Interviewer: The target is an NFYB/HAP3 family transcription factor subunit, or possibly one domain of it: MARLPKAPFEKILKDSAKDVRVSGSAARELSELMEEISKDIASDAAELARHASRKTILREDVRLASKRRR

The starting antibody Fv, numbered sequentially along its heavy (H:) and light (L:) chains, is: VH: QVQLVQSGAEVKKPGASVKVSCKASGYTFDVDAISWVRQAPGQGIEWMGWIFGNGAIKNYAQKVQGRVTMTTDRSTSTAYMDLRSLRSDDTAVYYCARALIYLPSSRSENYGLDVWGQGTTVTVSS VL: DVVMTQSPLSLPVTLGQPASISCRSSQSLLNSNGNTLLNWFQQRPGQSPRRLIYKVSDRASGVPDRFSGSGSGTDFTLKISRVEAEDVGFYYCMQSRFGPMTFGGGTKVEIK

This is the structural model for those sequences.
Amino acid sequence: MARLPKAPFEKILKDSAKDVRVSGSAARELSELMEEISKDIASDAAELARHASRKTILREDVRLASKRRR
Amino acid sequence: QVQLVQSGAEVKKPGASVKVSCKASGYTFDVDAISWVRQAPGQGIEWMGWIFGNGAIKNYAQKVQGRVTMTTDRSTSTAYMDLRSLRSDDTAVYYCARALIYLPSSRSENYGLDVWGQGTTVTVSS
Amino acid sequence: DVVMTQSPLSLPVTLGQPASISCRSSQSLLNSNGNTLLNWFQQRPGQSPRRLIYKVSDRASGVPDRFSGSGSGTDFTLKISRVEAEDVGFYYCMQSRFGPMTFGGGTKVEIK
């Protein structure tokens, strides 16, 4: 399926501060944001692989795609 | 300002190697590519390959595959093109250019070879 | 590889008159953002190439407004509205949508 689960992001948010509560909608929002970011990085990494005449996305493609987002 | 400065002219015999340098300044070297092209006397522009400044992502033209190695030195922001087993038809002016490569998530509208080095004449003669 | 075809190969012009160079690509150069990634370069005698136009019609910094680009789909045109002596040289189109970036064969502009 297409959506990232919200539970890991709920845990990340909860771990950010000692006495914080996390709404389900906040965790969903973070999961959706990270999915968008991941899709952008993935599409750029795929294009980098194509520019290198490869059909495999390598670790370095993902790293460069991530650095260019700044 | 963005600048690419290349090493000086070379005269070589067939079978030798040449290594041309391209020193970049004025931009973030690691995340953009350097494209290498050459232009034989009286001819058009021939693409040889490109390499990202991080040195990890690169591609070579099929015609020179096996004879060319492209590398970078990130600490000096310098790209290198090493061409081995030189033949007389390798005589050309060699250029480096900054390659602004299209990626789908980029918000930039500026892609292509926007800044060029001054050229390095390589002459291969017996 | 994307094939870029230029015409004419040679273009003699009279000073002060317009000049027009055509370029055709073997496929669309449109990216996911709706931009068409077509560049034009000028190479004066004895010099390295310099970019005149990117994104079909956007002039690079320092390029006089007598240079203009147009086109869509696979057909593109570079125009010089009033040719000056310093415009002598070779002109190349280049696509930057796909790797490897590929050039047209060039057009020699000379003053008759």
């Amino acid at each position: 399926m297409a959506r990232l689960p919200k539970a890991p992001f709920e845990k990340i948010l909860k771990d950010s501060a000692k006495d914080v509560r996390v709404s389900g909608s906040a965790a969903r929002e973070l999961s959706e944001l990270m999915e968008e970011i991941s899709k952008d990085i993935a599409s750029d990494a795929a294009e980098l692989a194509r520019h290198a005449s490869r059909k495999t996305i390598l670790r370095e493609d993902v790293r460069l795609a991530s650095k260019r987002r700044r | 300002q963005v600048q690419l400065v290349q090493s000086g002219a070379e005269v070589k015999k067939p079978g030798a190697s040449v290594k041309v340098s391209c020193k970049a300044s004025g931009y973030t070297f690691d995340v953009d590519a350097i494209s290498w092209v050459r232009q034989a006397p009286g001819q058009g522009i021939e693409w040889m390959g490109w390499i990202f400044g991080n040195g990890a992502i690169k591609n070579y033209a099929q015609k020179v595959q096996g004879r060319v190695t492209m590398t970078t030195d990130r600490s000096t922001s310098t790209a290198y093109m090493d061409l081995r087993s030189l033949r007389s038809d390798d005589t050309a002016v060699y250029y480096c250019a900054r390659a602004l490569i299209y990626l789908p998530s980029s918000r930039s509208e500026n892609y292509g070879l926007d800044v060029w080095g001054q050229g390095t004449t390589v002459t291969v003669s017996s | 590889d994307v094939v870029m075809t230029q015409s004419p190969l040679s273009l003699p012009v009279t000073l002060g008159q317009p000049a027009s160079i055509s370029c055709r690509s073997s496929q669309s150069l449109l990216n996911s953002n709706g931009n068409t990634l077509l560049n034009w370069f000028q190479q004066r005698p004895g010099q390295s190439p310099r970019r005149l136009i990117y994104k079909v019609s956007d002039r690079a910094s320092g390029v006089p407004d007598r240079f203009s680009g147009s086109g869509s789909g696979t057909d593109f045109t570079l125009k010089i509205s009033r040719v000056e002596a310093e415009d002598v040289g070779f002109y190349y189109c280049m696509q930057s949508r796909f790797g490897p970036m590929t050039f047209g064969g060039g057009t020699k502009v000379e003053i008759k």

Designer: Every structure and binding effect here is a computed prediction, not a laboratory measurement.

Interviewer: Could H:Y102→N with H:L103→H cost the binder some of its grip?

Designer: Yes, the predicted grip loosens sharply. In CDR-H3, H:Y102 makes a backbone hydrogen bond to target H51, while H:L103 packs against target D44, E47, L48 and R68. The variant has no reliable pose, so its contacts are unknown. Polar histidine may fill leucine's place poorly, but either substitution could be responsible.

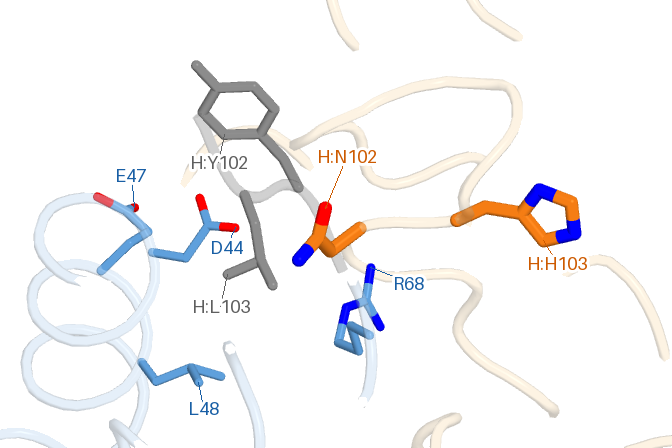
H:L103→H and H:Y102→N laid onto the earlier pose by target D44, E47, L48 and R68, with old side chains gray, new ones orange and target residues blue. In every panel, a dashed line is a polar contact in that particular model; the discussion ignores those that don't recur across predictions.

Interviewer: Judge the variant with H:N59→D and H:P104→V: does binding drop?

Designer: Yes, it is predicted to drop steeply, leaving no dependable pose. H:N59 in CDR-H2 hydrogen-bonds to target S53 and the backbone of H51, and H:P104 rests on target S43, D44 and E47. Aspartate lacks asparagine's hydrogen-bond donor and valine lacks proline's ring, so both are suspects.

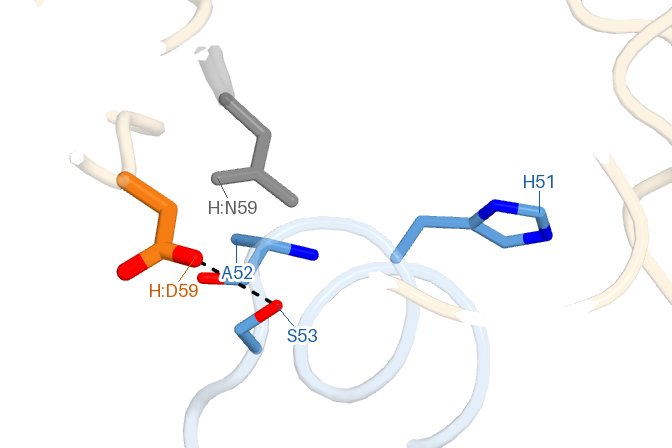
H:N59→D with target H51, A52 and S53.

Interviewer: Is binding gained or reduced with H:P104→K and L:R97→K?

Designer: Reduced, in the prediction. L:R97 in CDR-L3 forms a salt bridge with target E47, which H:P104 also touches. Lysines might seem suited to this acidic patch, but the model cannot place the variant with confidence. Charge alone is apparently not enough.

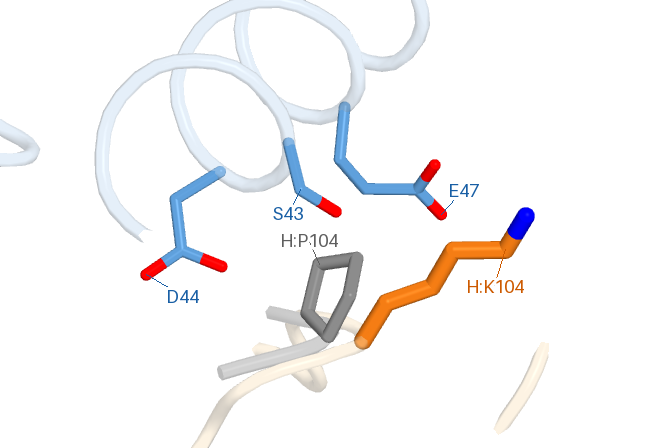
H:P104→K with target S43, D44 and E47.

Interviewer: Could H:S105→N loosen the hold?

Designer: No, the modelled hold stays about as before. Serine touches target D40 and hydrogen-bonds to D44 through both side chain and backbone. Asparagine keeps that pattern and adds bonds to target S43 and the D40 backbone, while H:P104 loses touch with S43. The extra bonds bring no clear gain, so the working design is still the starting one.

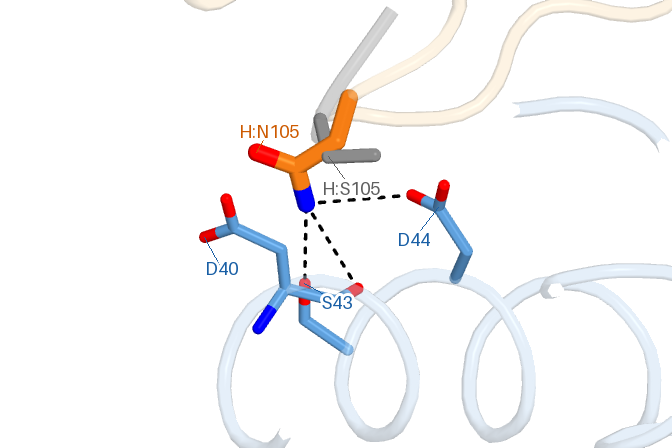
H:S105→N with target D40, S43 and D44.

Interviewer: Take H:F52→W with H:S105→Y. Does binding fall?

Designer: Yes, predicted binding falls a long way, and no trustworthy pose emerges. H:F52 in CDR-H2 lies against target L48 and L64, a hydrophobic patch, and H:S105 sits close against target D44. Both substitutions add bulk, so crowding at either site is plausible.

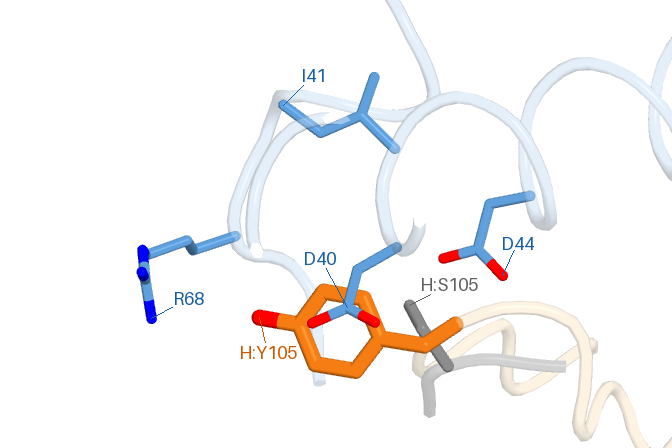
H:S105→Y with target D40, I41, D44 and R68.

Interviewer: Is binding gained or reduced with H:P104→N alone?

Designer: Greatly reduced, by the computation, and here a single substitution is responsible. Proline packs against target S43, D44 and E47, whereas the asparagine variant has no convincing pose. I infer that the rigid ring shapes CDR-H3 to fit this helix, which is consistent with the valine and lysine variants also losing.

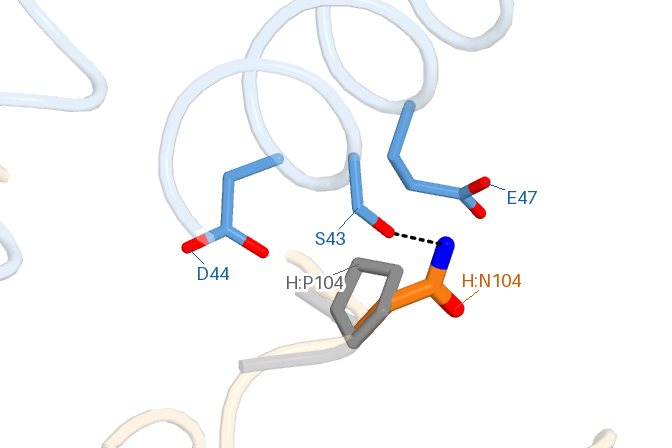
H:P104→N with target S43, D44 and E47.

Interviewer: Could H:F52→L with H:L100→P cost some grip?

Designer: Yes, much of the predicted grip goes, and the pose becomes uncertain. Leucine may cover target L48 and L64 less fully than phenylalanine. H:L100 has no lasting target contact, but proline there could distort CDR-H3, so I cannot separate the two effects.

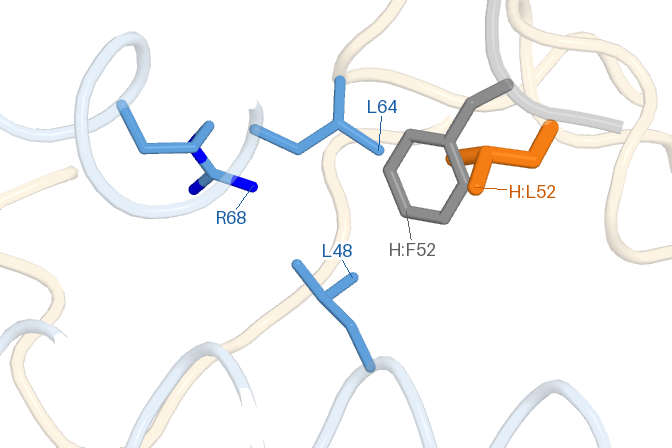
H:F52→L with target L48, L64 and R68.

Interviewer: Judge H:D32→Y: does binding drop?

Designer: No, it holds roughly steady in the model. The CDR-H1 aspartate forms a salt bridge with target R68, and tyrosine makes no persistent contact. That bridge therefore seems dispensable, but with nothing gained, the working design keeps H:D32.

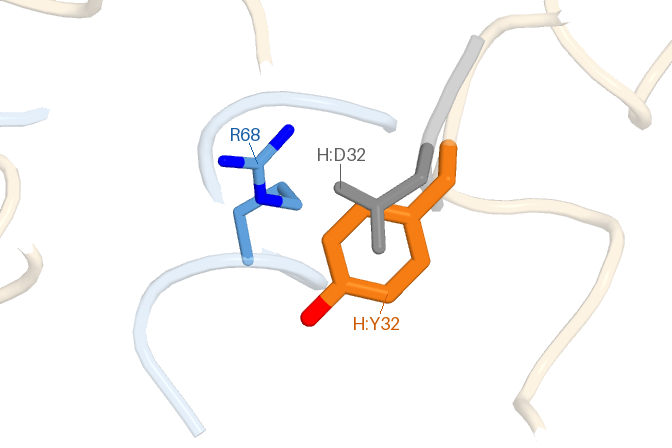
H:D32→Y with target R68.

Interviewer: Is binding gained or reduced with H:D30→Y and H:I57→K?

Designer: Heavily reduced, according to the prediction, with no settled pose. H:D30 only grazes target L64, while H:I57 in CDR-H2 packs against target E60 and L64. Lysine could in principle pair with E60, but it gives up a branched hydrophobic surface beside L64. That may be the cost, though the tyrosine could contribute.

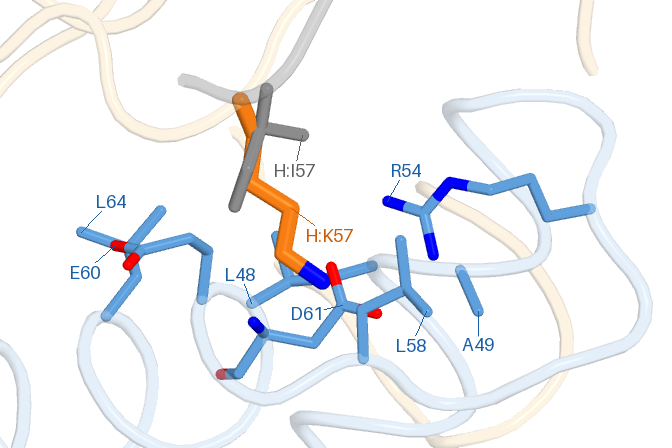
H:I57→K laid onto the earlier pose, with target residues including L48, E60, D61 and L64.

Interviewer: Could H:Y102→F with H:S105→D weaken the grip?

Designer: Yes, the computed grip weakens, and the pose is unreliable. H:Y102 bonds to target H51 through its backbone, which phenylalanine could still do. Aspartate in place of H:S105 would bring negative charge beside target D40 and D44, so repulsion is my guess, although neither substitution is isolated.

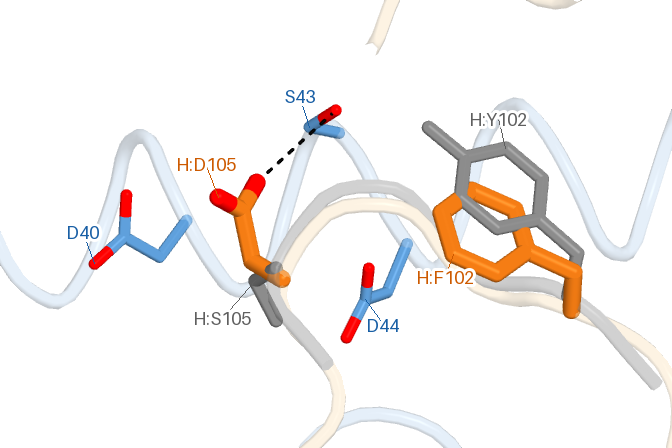
H:S105→D and H:Y102→F with target D40, S43 and D44.

Interviewer: Consider H:F52→N with H:Y102→D. Does binding decline?

Designer: Yes, it is expected to decline, again without a clear pose. Small polar groups replace two aromatic rings, one against target L48 and L64, the other at the position bonding to target H51. Lost hydrophobic packing may explain it, but the blame cannot be divided.

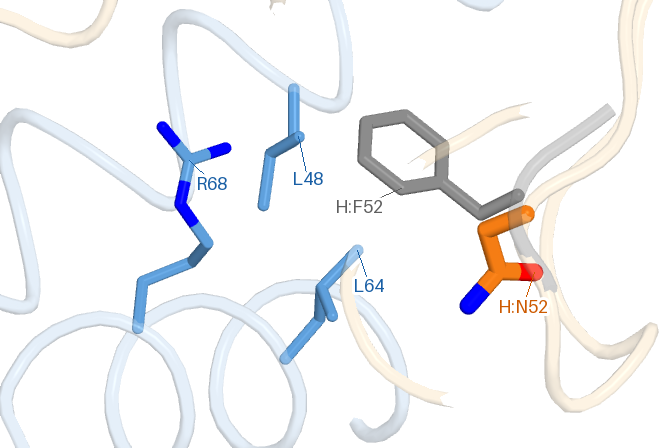
H:F52→N with target L48, L64 and R68.

Interviewer: Is binding gained or reduced with H:G53→P and H:S106→D?

Designer: Gained, the model predicts, and both substitutions enter the working design. H:S106 only brushes target D44, whereas aspartate forms a salt bridge with target R68, despite lying near the like-charged D44. H:D32 loses its bridge to R68 and H:V31 its backbone bond there, while H:W50 gains a hydrogen bond to the target H51 backbone.

Neither glycine nor proline at H:53 makes steady target contact, though proline may stiffen CDR-H2. The gain could come from that, the new bridge, or both.

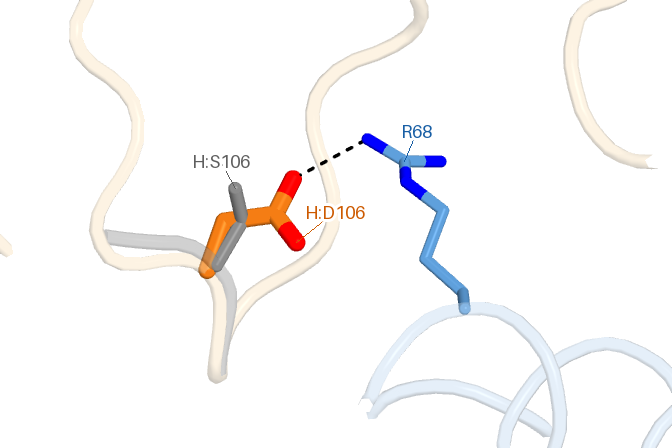
H:S106→D with target R68.

Interviewer: Could H:V31→Q cost this working design some grip?

Designer: Yes, the predicted grip slackens. Valine in CDR-H1 now packs against target L64, K67 and R68. Glutamine gives that up and makes only a backbone hydrogen bond to R68. H:D32 regains its bridge to R68, but H:I101 loses its backbone bond to it. Compact nonpolar packing seems the better fit, so valine stays.

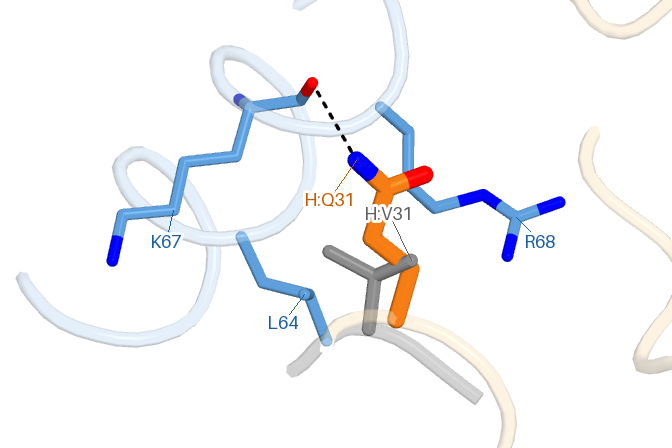
H:V31→Q with target L64, K67 and R68.

Interviewer: Judge H:I57→H with H:L103→R: does binding drop?

Designer: Yes, modelled binding drops far, with no credible pose, and the pair is set aside. H:I57 packs against target L64 and H:L103 against L48, so both substitutions put polar groups beside leucines. Arginine might also repel target R68. This fits the earlier losses at these positions, though neither is ever changed alone.

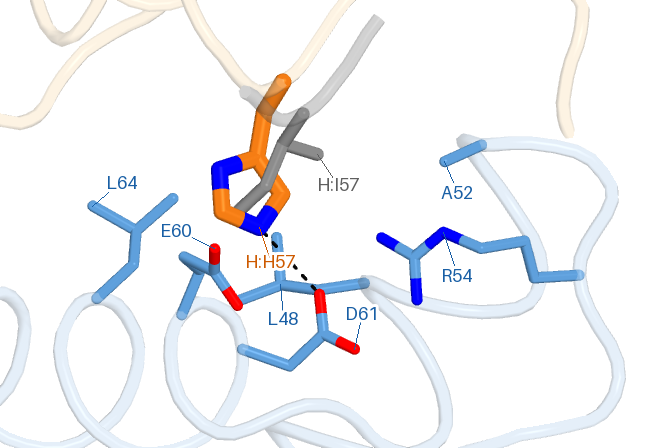
H:I57→H with target residues including L48, E60, D61 and L64.

Interviewer: Is binding gained or reduced with L:P100→R?

Designer: Gained, in the prediction, so it joins the working design. The CDR-L3 proline has no stable target contact, and arginine only skims target S53. However, L:G99 gains a backbone hydrogen bond to target H51, and H:W50 trades its bond to H51 for packing against A52. Arginine's own contact explains little. Removing proline may let the loop settle closer.

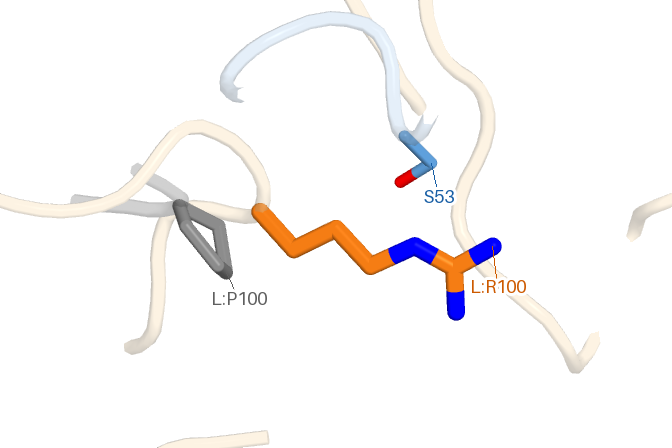
L:P100→R with target S53.

Interviewer: Which design comes out best overall?

Designer: The one carrying H:G53→P, H:S106→D and L:P100→R. It is predicted to bind far better than the start, with moderate confidence in its interface. Its sequence is: VH: QVQLVQSGAEVKKPGASVKVSCKASGYTFDVDAISWVRQAPGQGIEWMGWIFPNGAIKNYAQKVQGRVTMTTDRSTSTAYMDLRSLRSDDTAVYYCARALIYLPSDRSENYGLDVWGQGTTVTVSS VL: DVVMTQSPLSLPVTLGQPASISCRSSQSLLNSNGNTLLNWFQQRPGQSPRRLIYKVSDRASGVPDRFSGSGSGTDFTLKISRVEAEDVGFYYCMQSRFGRMTFGGGTKVEIK

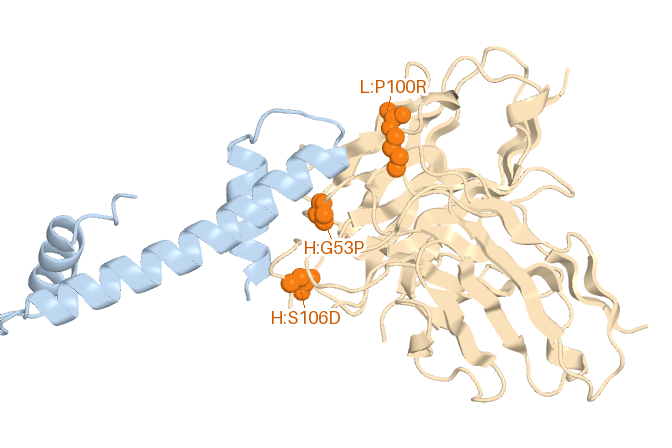
The final complex, with the target pale blue, the binder pale orange and the side chains that differ from the start as orange spheres.

Interviewer: What does this target want from a binder?

Designer: The predictions favor hydrophobic cover for target L48 and L64, supplied by H:V31, H:F52, H:I57 and H:L103. Along the target's acidic helix face, they favor proline at H:104 and a small, neutral hydrogen-bonding residue, serine or asparagine, at H:105. The best design pairs target E47 with L:R97 and target R68 with H:D106, and surrounds target H51 to S53 with packing from H:W50 and hydrogen bonds from H:N59, H:Y102 and L:G99.

They argue against replacing H:P104 or making H:V31 polar. Less certainly, since the evidence comes from paired substitutions, they disfavor resizing H:F52, putting polar groups at H:57 or H:103, and placing bulk or negative charge at H:105. The predicted gains come from positions that start with little or no target contact, with the central packing residues left intact.